The starting design is a nanobody modelled against an antibiotic biosynthesis monooxygenase from Pseudonocardiales. The structures are computed rather than measured, as is every verdict on whether a substitution strengthens, weakens or maintains binding. Numbering is sequential along each chain, not by an antibody scheme.

Target: MAIVVRAELRIAPGTREEFLKAATALTDAAAKEAGTLRYDWYTSDDPTEFVVIEEYADPDAALAHNQNCAVLLRRIGKVAEITSADLHGYLGPTLEAWVAERSFAHAYSPLG

Starting nanobody: QVQLQESGGGLVQPGGSLRLSCAASGRTDKYFIDGWFRQAPGKGREFVASISSDGDYTDYTDSVKGRFTISRDNAKNTMYLQMNNLKPEDTATYYCARVVFFFFVISERDYQHWGQGTQVTVSS

In silico complex, binder last:
């Protein structure tokens, strides 16, 4: 049903302002997407480390977010790397395949 | 389970034009991004252009902006790359590719499905 994602990112030194502009634009775009229920950014004592928590109504909503925000997501990718991604829920075959190919990513099924 | 097939490559003089096509067959997802990549001899594969499944969102690498136009015809399940004012540095094998899900599209690694490539040669 709902998909909950926690991802950790590390940004390149000196790119914090560029990253925050893109992350803010992403948050604003996500707020307009009916299927995107949560899109929150967090930081730590290390100014290059960020966490995003995302929630989608279903797997299709996550795919729709990717299509809608592809340009902004590419801007983030120019200055940041994913160091960890935990996906929770009934992910479906597309998200499961994505996780299976990446050692930093893990999938968790609902406790049934 | 989706298959991608490029066509339209060839030999052209500098300043000429070519239109590449990428026909998709098999399973079709509602949301995806299609892209064009190219690889010149002795170089890595580089991003050229991308388009969303609904056609509303496009992106281009700087060196082709204003000269190349990406488009799609969803009735034919086909993506196109119109390449105008071609230069010798555009010489490469051109690949189409599809990504359905990703975090931060940044490289060819994120694309899950690839065509076999079509050669574009720009030479006097």
């Amino acid at each position: 049903m709902a998909i909950v994602v926690r991802a950790e990112l590390r940004i390149a030194p000196g790119t914090r302002e560029e990253f925050l502009k893109a992350a803010t634009a992403l948050t604003d775009a996500a707020a307009k997407e009916a299927g995107t229920l949560r899109y929150d950014w967090y930081t730590s004592d290390d100014p290059t480390e960020f966490v995003v928590i995302e929630e989608y109504a279903d797997p299709d909503a996550a795919l729709a977010h990717n299509q809608n925000c592809a340009v902004l997501l590419r801007r983030i990718g120019k200055v940041a790397e994913i160091t960890s991604a935990d996906l929770h829920g009934y992910l479906g075959p597309t998200l499961e395949a994505w996780v299976a190919e990446r050692s930093f990513a893990h999938a968790y099924s609902p406790l049934g | 389970q989706v298959q991608l097939q490029e066509s339209g490559g060839g030999l052209v003089q500098p300043g000429g034009s070519l239109r590449l096509s990428c026909a998709a067959s098999g399973r079709t997802d509602k949301y995806f991004i299609d892209g064009w990549f190219r690889q010149a001899p002795g170089k890595g594969r580089e991003f050229v252009a991308s388009i969303s499944s609904d056609g509303d969102y496009t992106d281009y690498t700087d060196s082709v902006k204003g000269r190349f136009t990406i488009s799609r015809d969803n009735a034919k399940n086909t993506m196109y790359l119109q390449m105008n004012n071609l230069k010798p540095e555009d010489t490469a094998t051109y690949y189409c590719a599809r990504v359905v899900f990703f975090f931060f599209v940044i490289s060819e690694r994120d694309y899950q499905h690839w065509g076999q490539g079509t050669q574009v040669t720009v030479s006097s």

The binder's CDR1 and CDR2 lie along a target helix, gathering around its Gln67, and the binder's Asp59 forms a salt bridge with the target's Arg74. CDR3 sets a row of phenylalanines, Phe101 to Phe104, against a largely hydrophobic surface of helices and strands. Each candidate is made from, and compared with, the parent sequence, meaning the best design so far.

The binder is first altered by Tyr31Ile and Val105Gln. Its predicted grip on the target is greatly loosened. In the parent, Tyr31 rests against the target's Asp60, Leu63, Ala64 and Gln67, while Val105 only grazes Leu73. The candidate has no reliable bound pose. Losing the broad ring or placing a polar amide near hydrophobic residues could each be responsible.

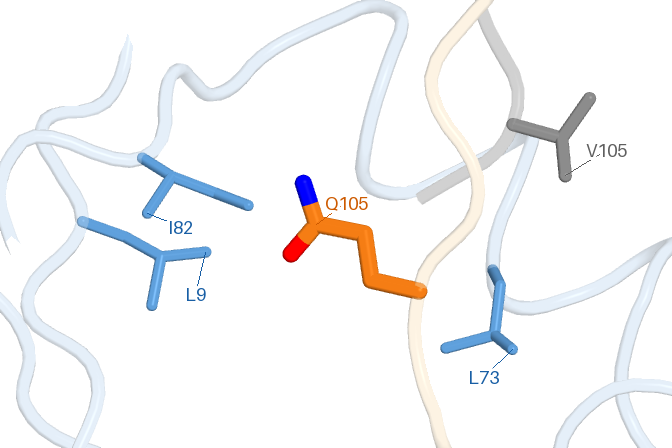
Val105Gln, with the variant laid onto the earlier pose near target Leu9, Leu73 and Ile82; the old side chain is gray, the new one orange and target residues blue. In every panel, a dashed line is a polar contact in that particular model; the text follows the consensus of the predictions, so the two can differ.

Arg27Ile with Phe101Ile seems to diminish predicted affinity. Position 27 makes no lasting target contact in either form. Phe101 nestles among the target's Leu63, Asn66, Leu95 and Trp98, whereas Ile101 offers only a backbone hydrogen bond to Asn66. The lost packing is the likelier cause, and a new hydrogen bond from the binder's Asp29 to the target's Thr94 evidently does not compensate.

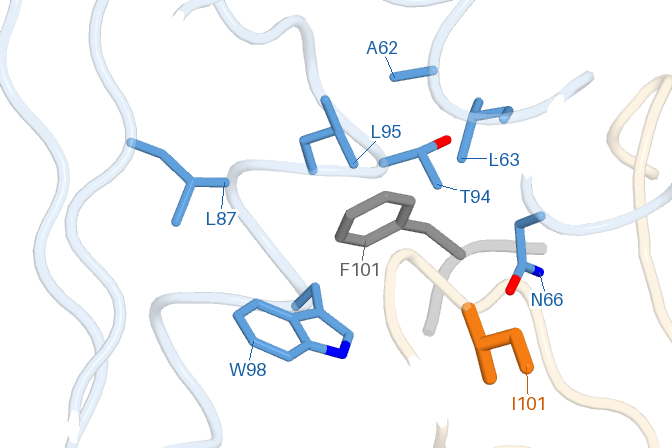
Phe101Ile among target Leu63, Asn66, Leu95 and Trp98.

With Asp59Tyr in place, computed binding is weaker than for the parent sequence. The tyrosine lies against the target's Arg74 but cannot reproduce the salt bridge, and the binder's Ile33 loses contact with Ala70. This arginine appears better served by an opposite charge than by a ring.

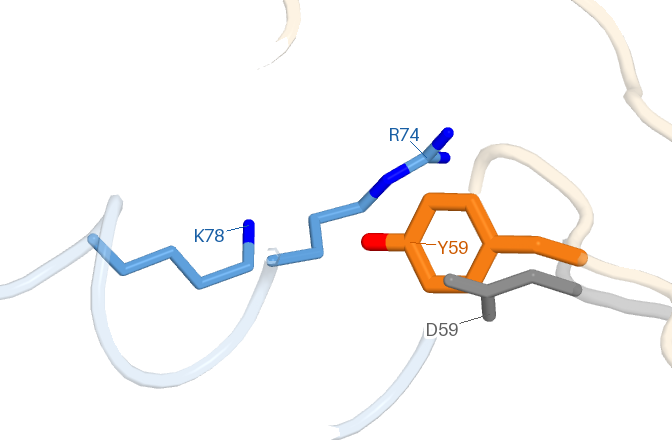
Apart from the substitution Asp59Tyr, the view shows target Arg74 and Lys78.

The binder is next altered by Ser52His, which loosens its modelled hold. Histidine keeps serine's contact with the target's Gln67 and adds a hydrogen bond to that residue's backbone. However, the binder's Ile33 parts from Ala70, its Phe47 parts from Arg74, and its Tyr57 shifts its packing from Asn68 to Val71. The larger side chain probably disturbs its neighbors' fit.

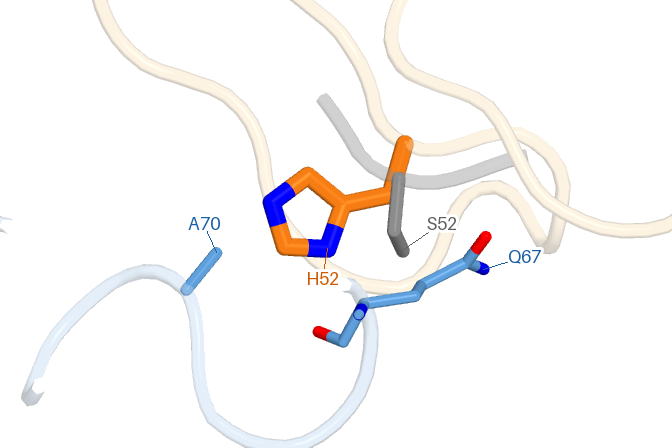
Ser52His beside target Gln67 and Ala70.

Phe101Tyr with Asp110Leu seems to lower predicted affinity. Tyr101 retains the phenylalanine's packing and adds a backbone hydrogen bond with the target's Trp98. Asp110 only skims the target's Arg102, while Leu110 makes a backbone hydrogen bond with it and touches the target's own Phe104. These gains do not explain the decline. Burying a hydroxyl or removing an acid near an arginine might, but the two effects cannot be separated.

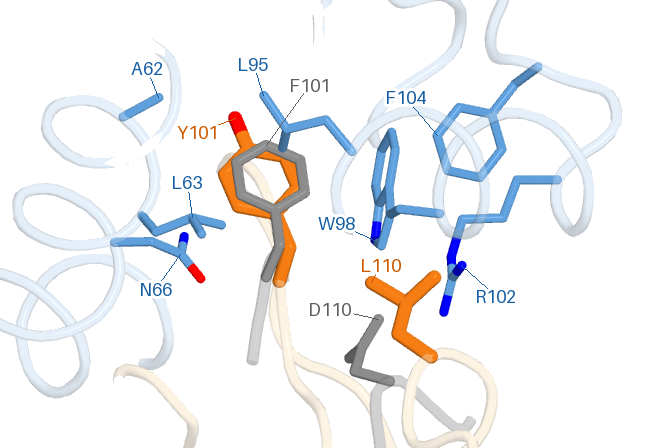
Phe101Tyr and Asp110Leu with target Leu63, Asn66, Leu95, Trp98, Arg102 and Phe104.

With Ile106Leu in place, binding is predicted to be much stronger than for the parent. Isoleucine scarcely reaches the target's Arg74. Leucine fits against both Leu73 and Arg74, and its backbone hydrogen-bonds to that of Leu73. The binder's Phe104 also moves, leaving the target's Leu9 and Leu73 for Val5, Ala7 and Trp98. Moving the side-chain branch one carbon away from the backbone may let the loop seat more closely. This candidate becomes the parent sequence.

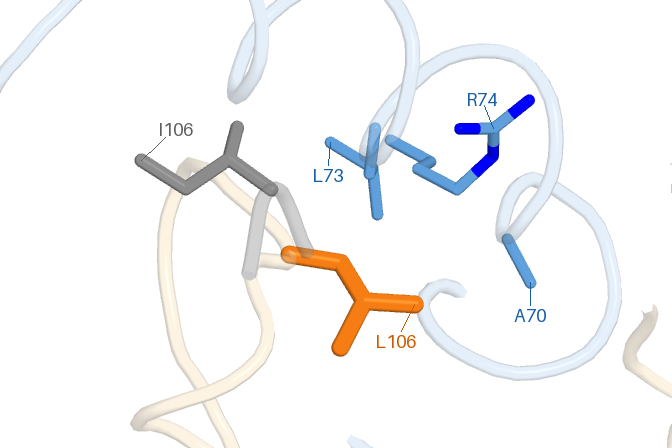
Ile106Leu near target Ala70, Leu73 and Arg74, with the old binder laid onto the new pose.

The binder is altered by Asp54Gly, and its predicted grip stays about as it was. The aspartate's hydrogen bond to the target's Gln67 disappears, but the binder's Phe32 gains a backbone hydrogen bond to the same glutamine, perhaps offsetting the loss. The parent is retained.

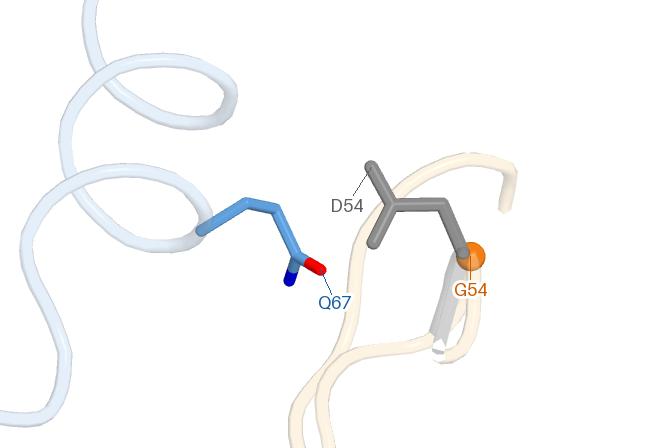
Asp54Gly next to target Gln67.

Ser107Leu seems to enhance computed affinity. Serine has no persistent target contact, whereas leucine reaches the target's Gly77. A glycine leaves an exposed patch on a helix, which a nonpolar side chain can plausibly cover. The binder's Tyr57 also hydrogen-bonds to the target's Asn68 in this model. The substitution is carried forward.

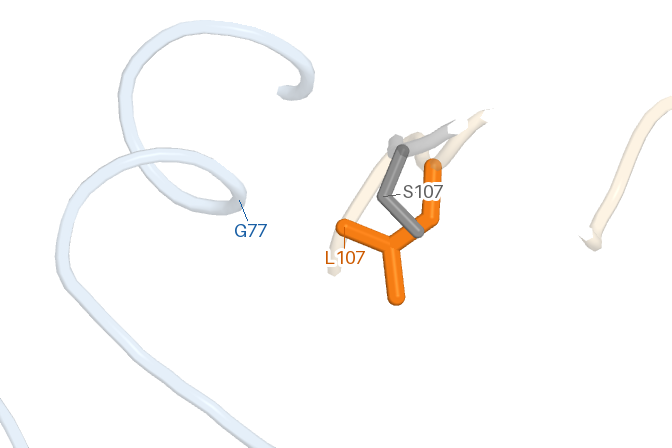
Ser107Leu beside target Gly77.

With Ile33Leu and Phe104Tyr in place, predicted binding is far weaker than for the parent. Leu33 keeps isoleucine's contact with the target's Ala70 but loses Gln67. Tyr104 gains a hydrogen bond to the target's Glu54, yet gives up the phenylalanine's contacts with Arg6, Ala85 and Trp98. The hydroxyl may pull the ring out of a good hydrophobic fit, although either substitution could account for the fall.

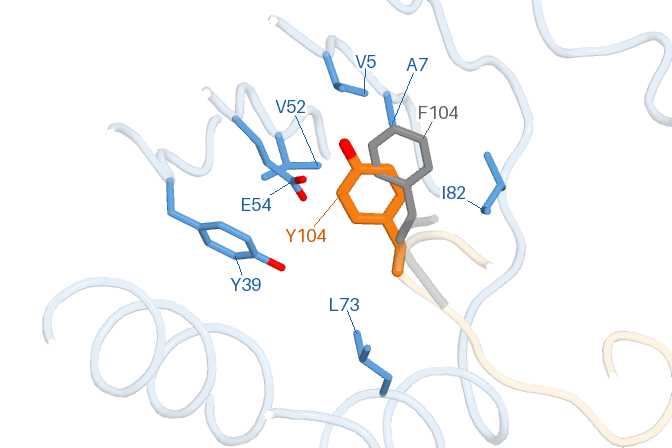
Phe104Tyr among target Val5, Ala7, Val52, Glu54 and Ile82.

The binder is altered by Ser53Tyr and Tyr57Ile. Its modelled grip is thereby tightened. Tyr53 preserves the backbone hydrogen bond to the target's Gln67 and replaces serine's side-chain bond with packing. Ile57 surrenders tyrosine's hydrogen bond and packing with Asn68, and only brushes the helix. Elsewhere, the binder's Lys30 forms a salt bridge with Asp60, and its Phe32 and Tyr60 gain backbone hydrogen bonds to Gln67 and Arg74 respectively, while its Ile33 and Ser52 ease away. The gain may come from this broad resettling, and neither substitution can be credited alone. Both enter the parent sequence.

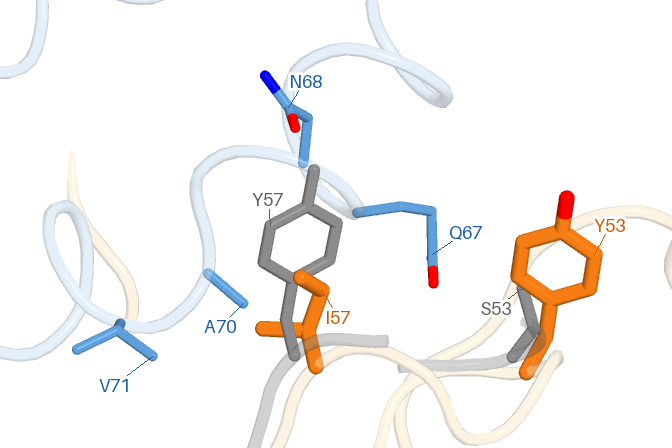
Ser53Tyr and Tyr57Ile along target Gln67, Asn68, Ala70 and Val71.

Tyr31Val with Leu106Tyr seems to cut predicted affinity sharply, and no dependable pose emerges. The pair removes both the ring lying across the target's Asp60, Leu63, Ala64 and Gln67 and the leucine fitted against Leu73 and Arg74. As with isoleucine earlier, a smaller branched residue at position 31 accompanies loss of the pose, but a second substitution again prevents firm attribution.

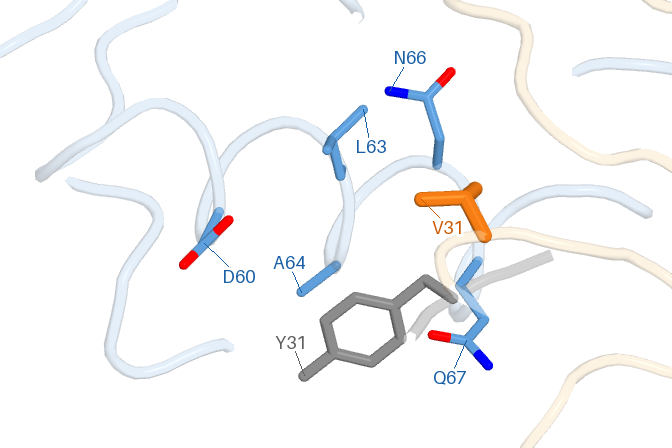
Tyr31Val near target Asp60, Leu63, Ala64 and Gln67.

With Ile33Thr in place, computed binding is much weaker than for the parent. Ile33 now makes only glancing contact with the target's Asn66, Gln67 and Ala70. Threonine adds a hydrogen bond to Gln67, but the backbone bonds from the binder's Phe32 and Tyr53 to that residue vanish, as does the salt bridge from Lys30 to the target's Asp60. Isoleucine may matter chiefly by holding its neighbors in position.

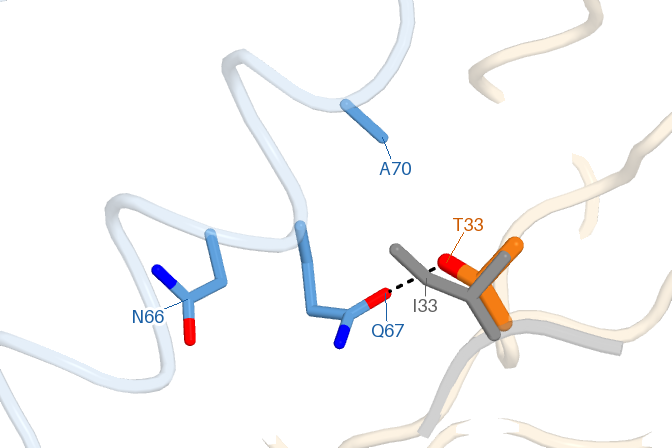
Ile33Thr facing target Asn66, Gln67 and Ala70.

The binder is altered by Thr58Val, leaving its expected hold essentially unchanged. The two side chains are similar in shape and both merely graze the target's Val71, so the hydroxyl probably contributes little. The parent stands.

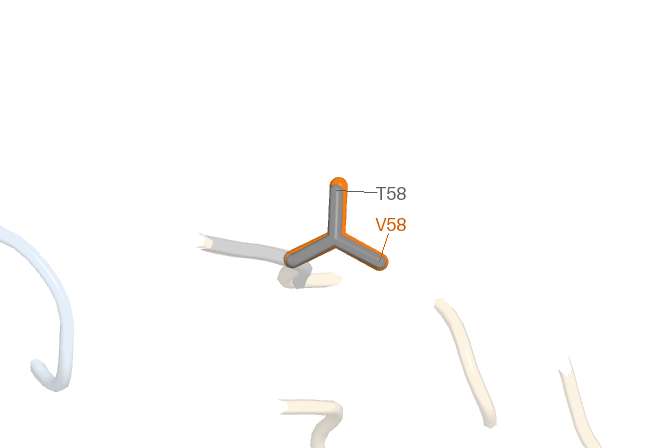
Thr58Val, with no target residue close enough to be drawn.

Val105Leu with Arg109Lys seems to leave predicted affinity intact. Valine sits against the target's Ile76, Gly77 and Ile82, and leucine extends that contact to Ala80 and Glu81. Lys109 loses arginine's hydrogen bond to the backbone of the target's Glu101, and has only slight contact with Arg102, whose like charge lay close to Arg109. The effects may be small or may cancel, and neither substitution is kept.

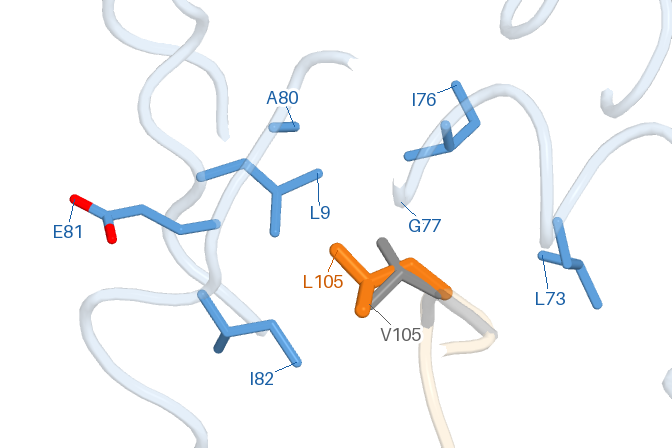
Val105Leu among target Ile76, Gly77, Ala80, Glu81 and Ile82.

With Val105Pro in place, modelled binding is far weaker than for the parent. Proline still meets the target's Gly77 and Ile82 but loses Ile76. The binder's Phe103 leaves Leu87 and Leu95 for Ala7, Glu54 and Ile82, and its Tyr60 loses the backbone bond to Arg74. Proline's constrained backbone probably reshapes the loop, which leucine need not do.

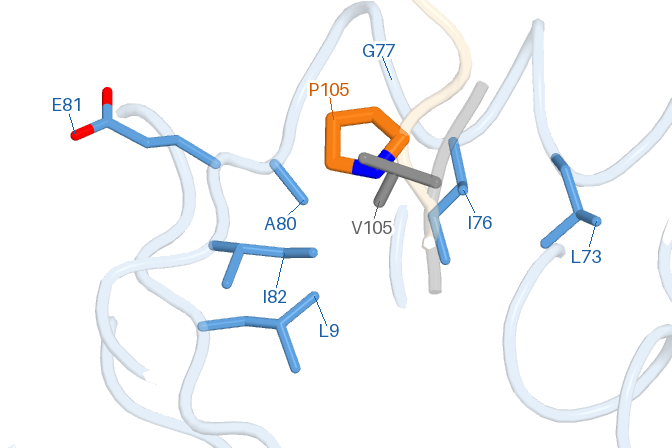
Val105Pro near target Ile76, Gly77 and Ile82.

Ile33Lys seems to diminish predicted affinity greatly, and the candidate finds no trustworthy pose. A long, charged side chain replaces one that lightly touched the target's Asn66, Gln67 and Ala70. Together with the threonine result, this suggests a need for a compact nonpolar residue, and the earlier leucine candidate hints that exact shape may matter too.

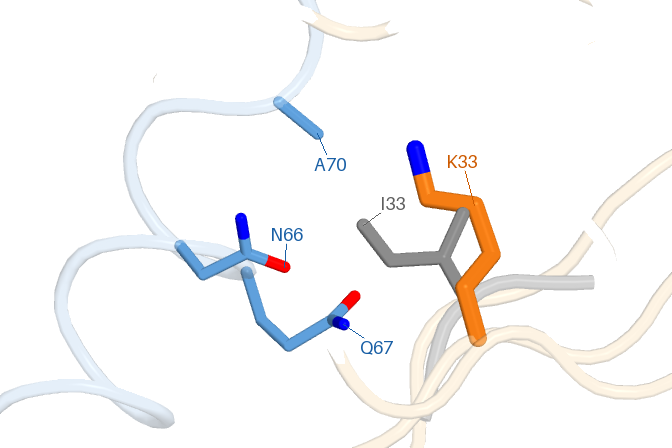
Ile33Lys beside target Asn66, Gln67 and Ala70.

The best design overall carries Ser53Tyr, Tyr57Ile, Ile106Leu and Ser107Leu. It is predicted to bind far better than the starting design, with a confidently modelled interface.

Final nanobody: QVQLQESGGGLVQPGGSLRLSCAASGRTDKYFIDGWFRQAPGKGREFVASISYDGDITDYTDSVKGRFTISRDNAKNTMYLQMNNLKPEDTATYYCARVVFFFFVLLERDYQHWGQGTQVTVSS

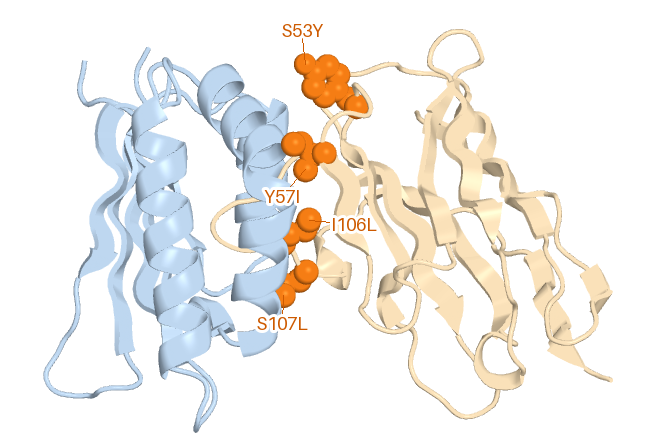
The whole final complex, with the target pale blue, the binder pale orange and the side chains that differ from the start as orange spheres.

For this target, the predictions favor a hydrophobic CDR3 with phenylalanines at positions 101 to 104. The binder's Phe101 and Phe103 meet the target's Leu95 and Trp98, Phe102 meets Asn66 and Leu73, and Phe104 reaches the strands around Val5, Ala7, Val52 and Ile82. Valine or perhaps leucine suits position 105, and leucines at 106 and 107 cover the target's Leu73, Arg74 and Gly77, with Leu106 giving the largest predicted gain.

Around the target's Gln67, the models favor a binder with tyrosine at 31, isoleucine at 33, a small residue at 52, and Tyr53 together with Ile57. Its Asp59 pairs with the target's Arg74, and in the final model its Lys30 and Asp110 pair with Asp60 and Arg102. Positions 54 and 58 tolerate the changes tried.

The predictions argue against a polar or charged residue at 33, histidine at 52, proline at 105 and trading the acid at 59 for a ring. Less certainly, since those substitutions came in pairs, they discourage shrinking the rings at 31 and 101 or adding hydroxyls at 101 and 104. A new hydrogen bond repeatedly accompanies weaker predicted binding here, so it is worth having only if the surrounding fit survives.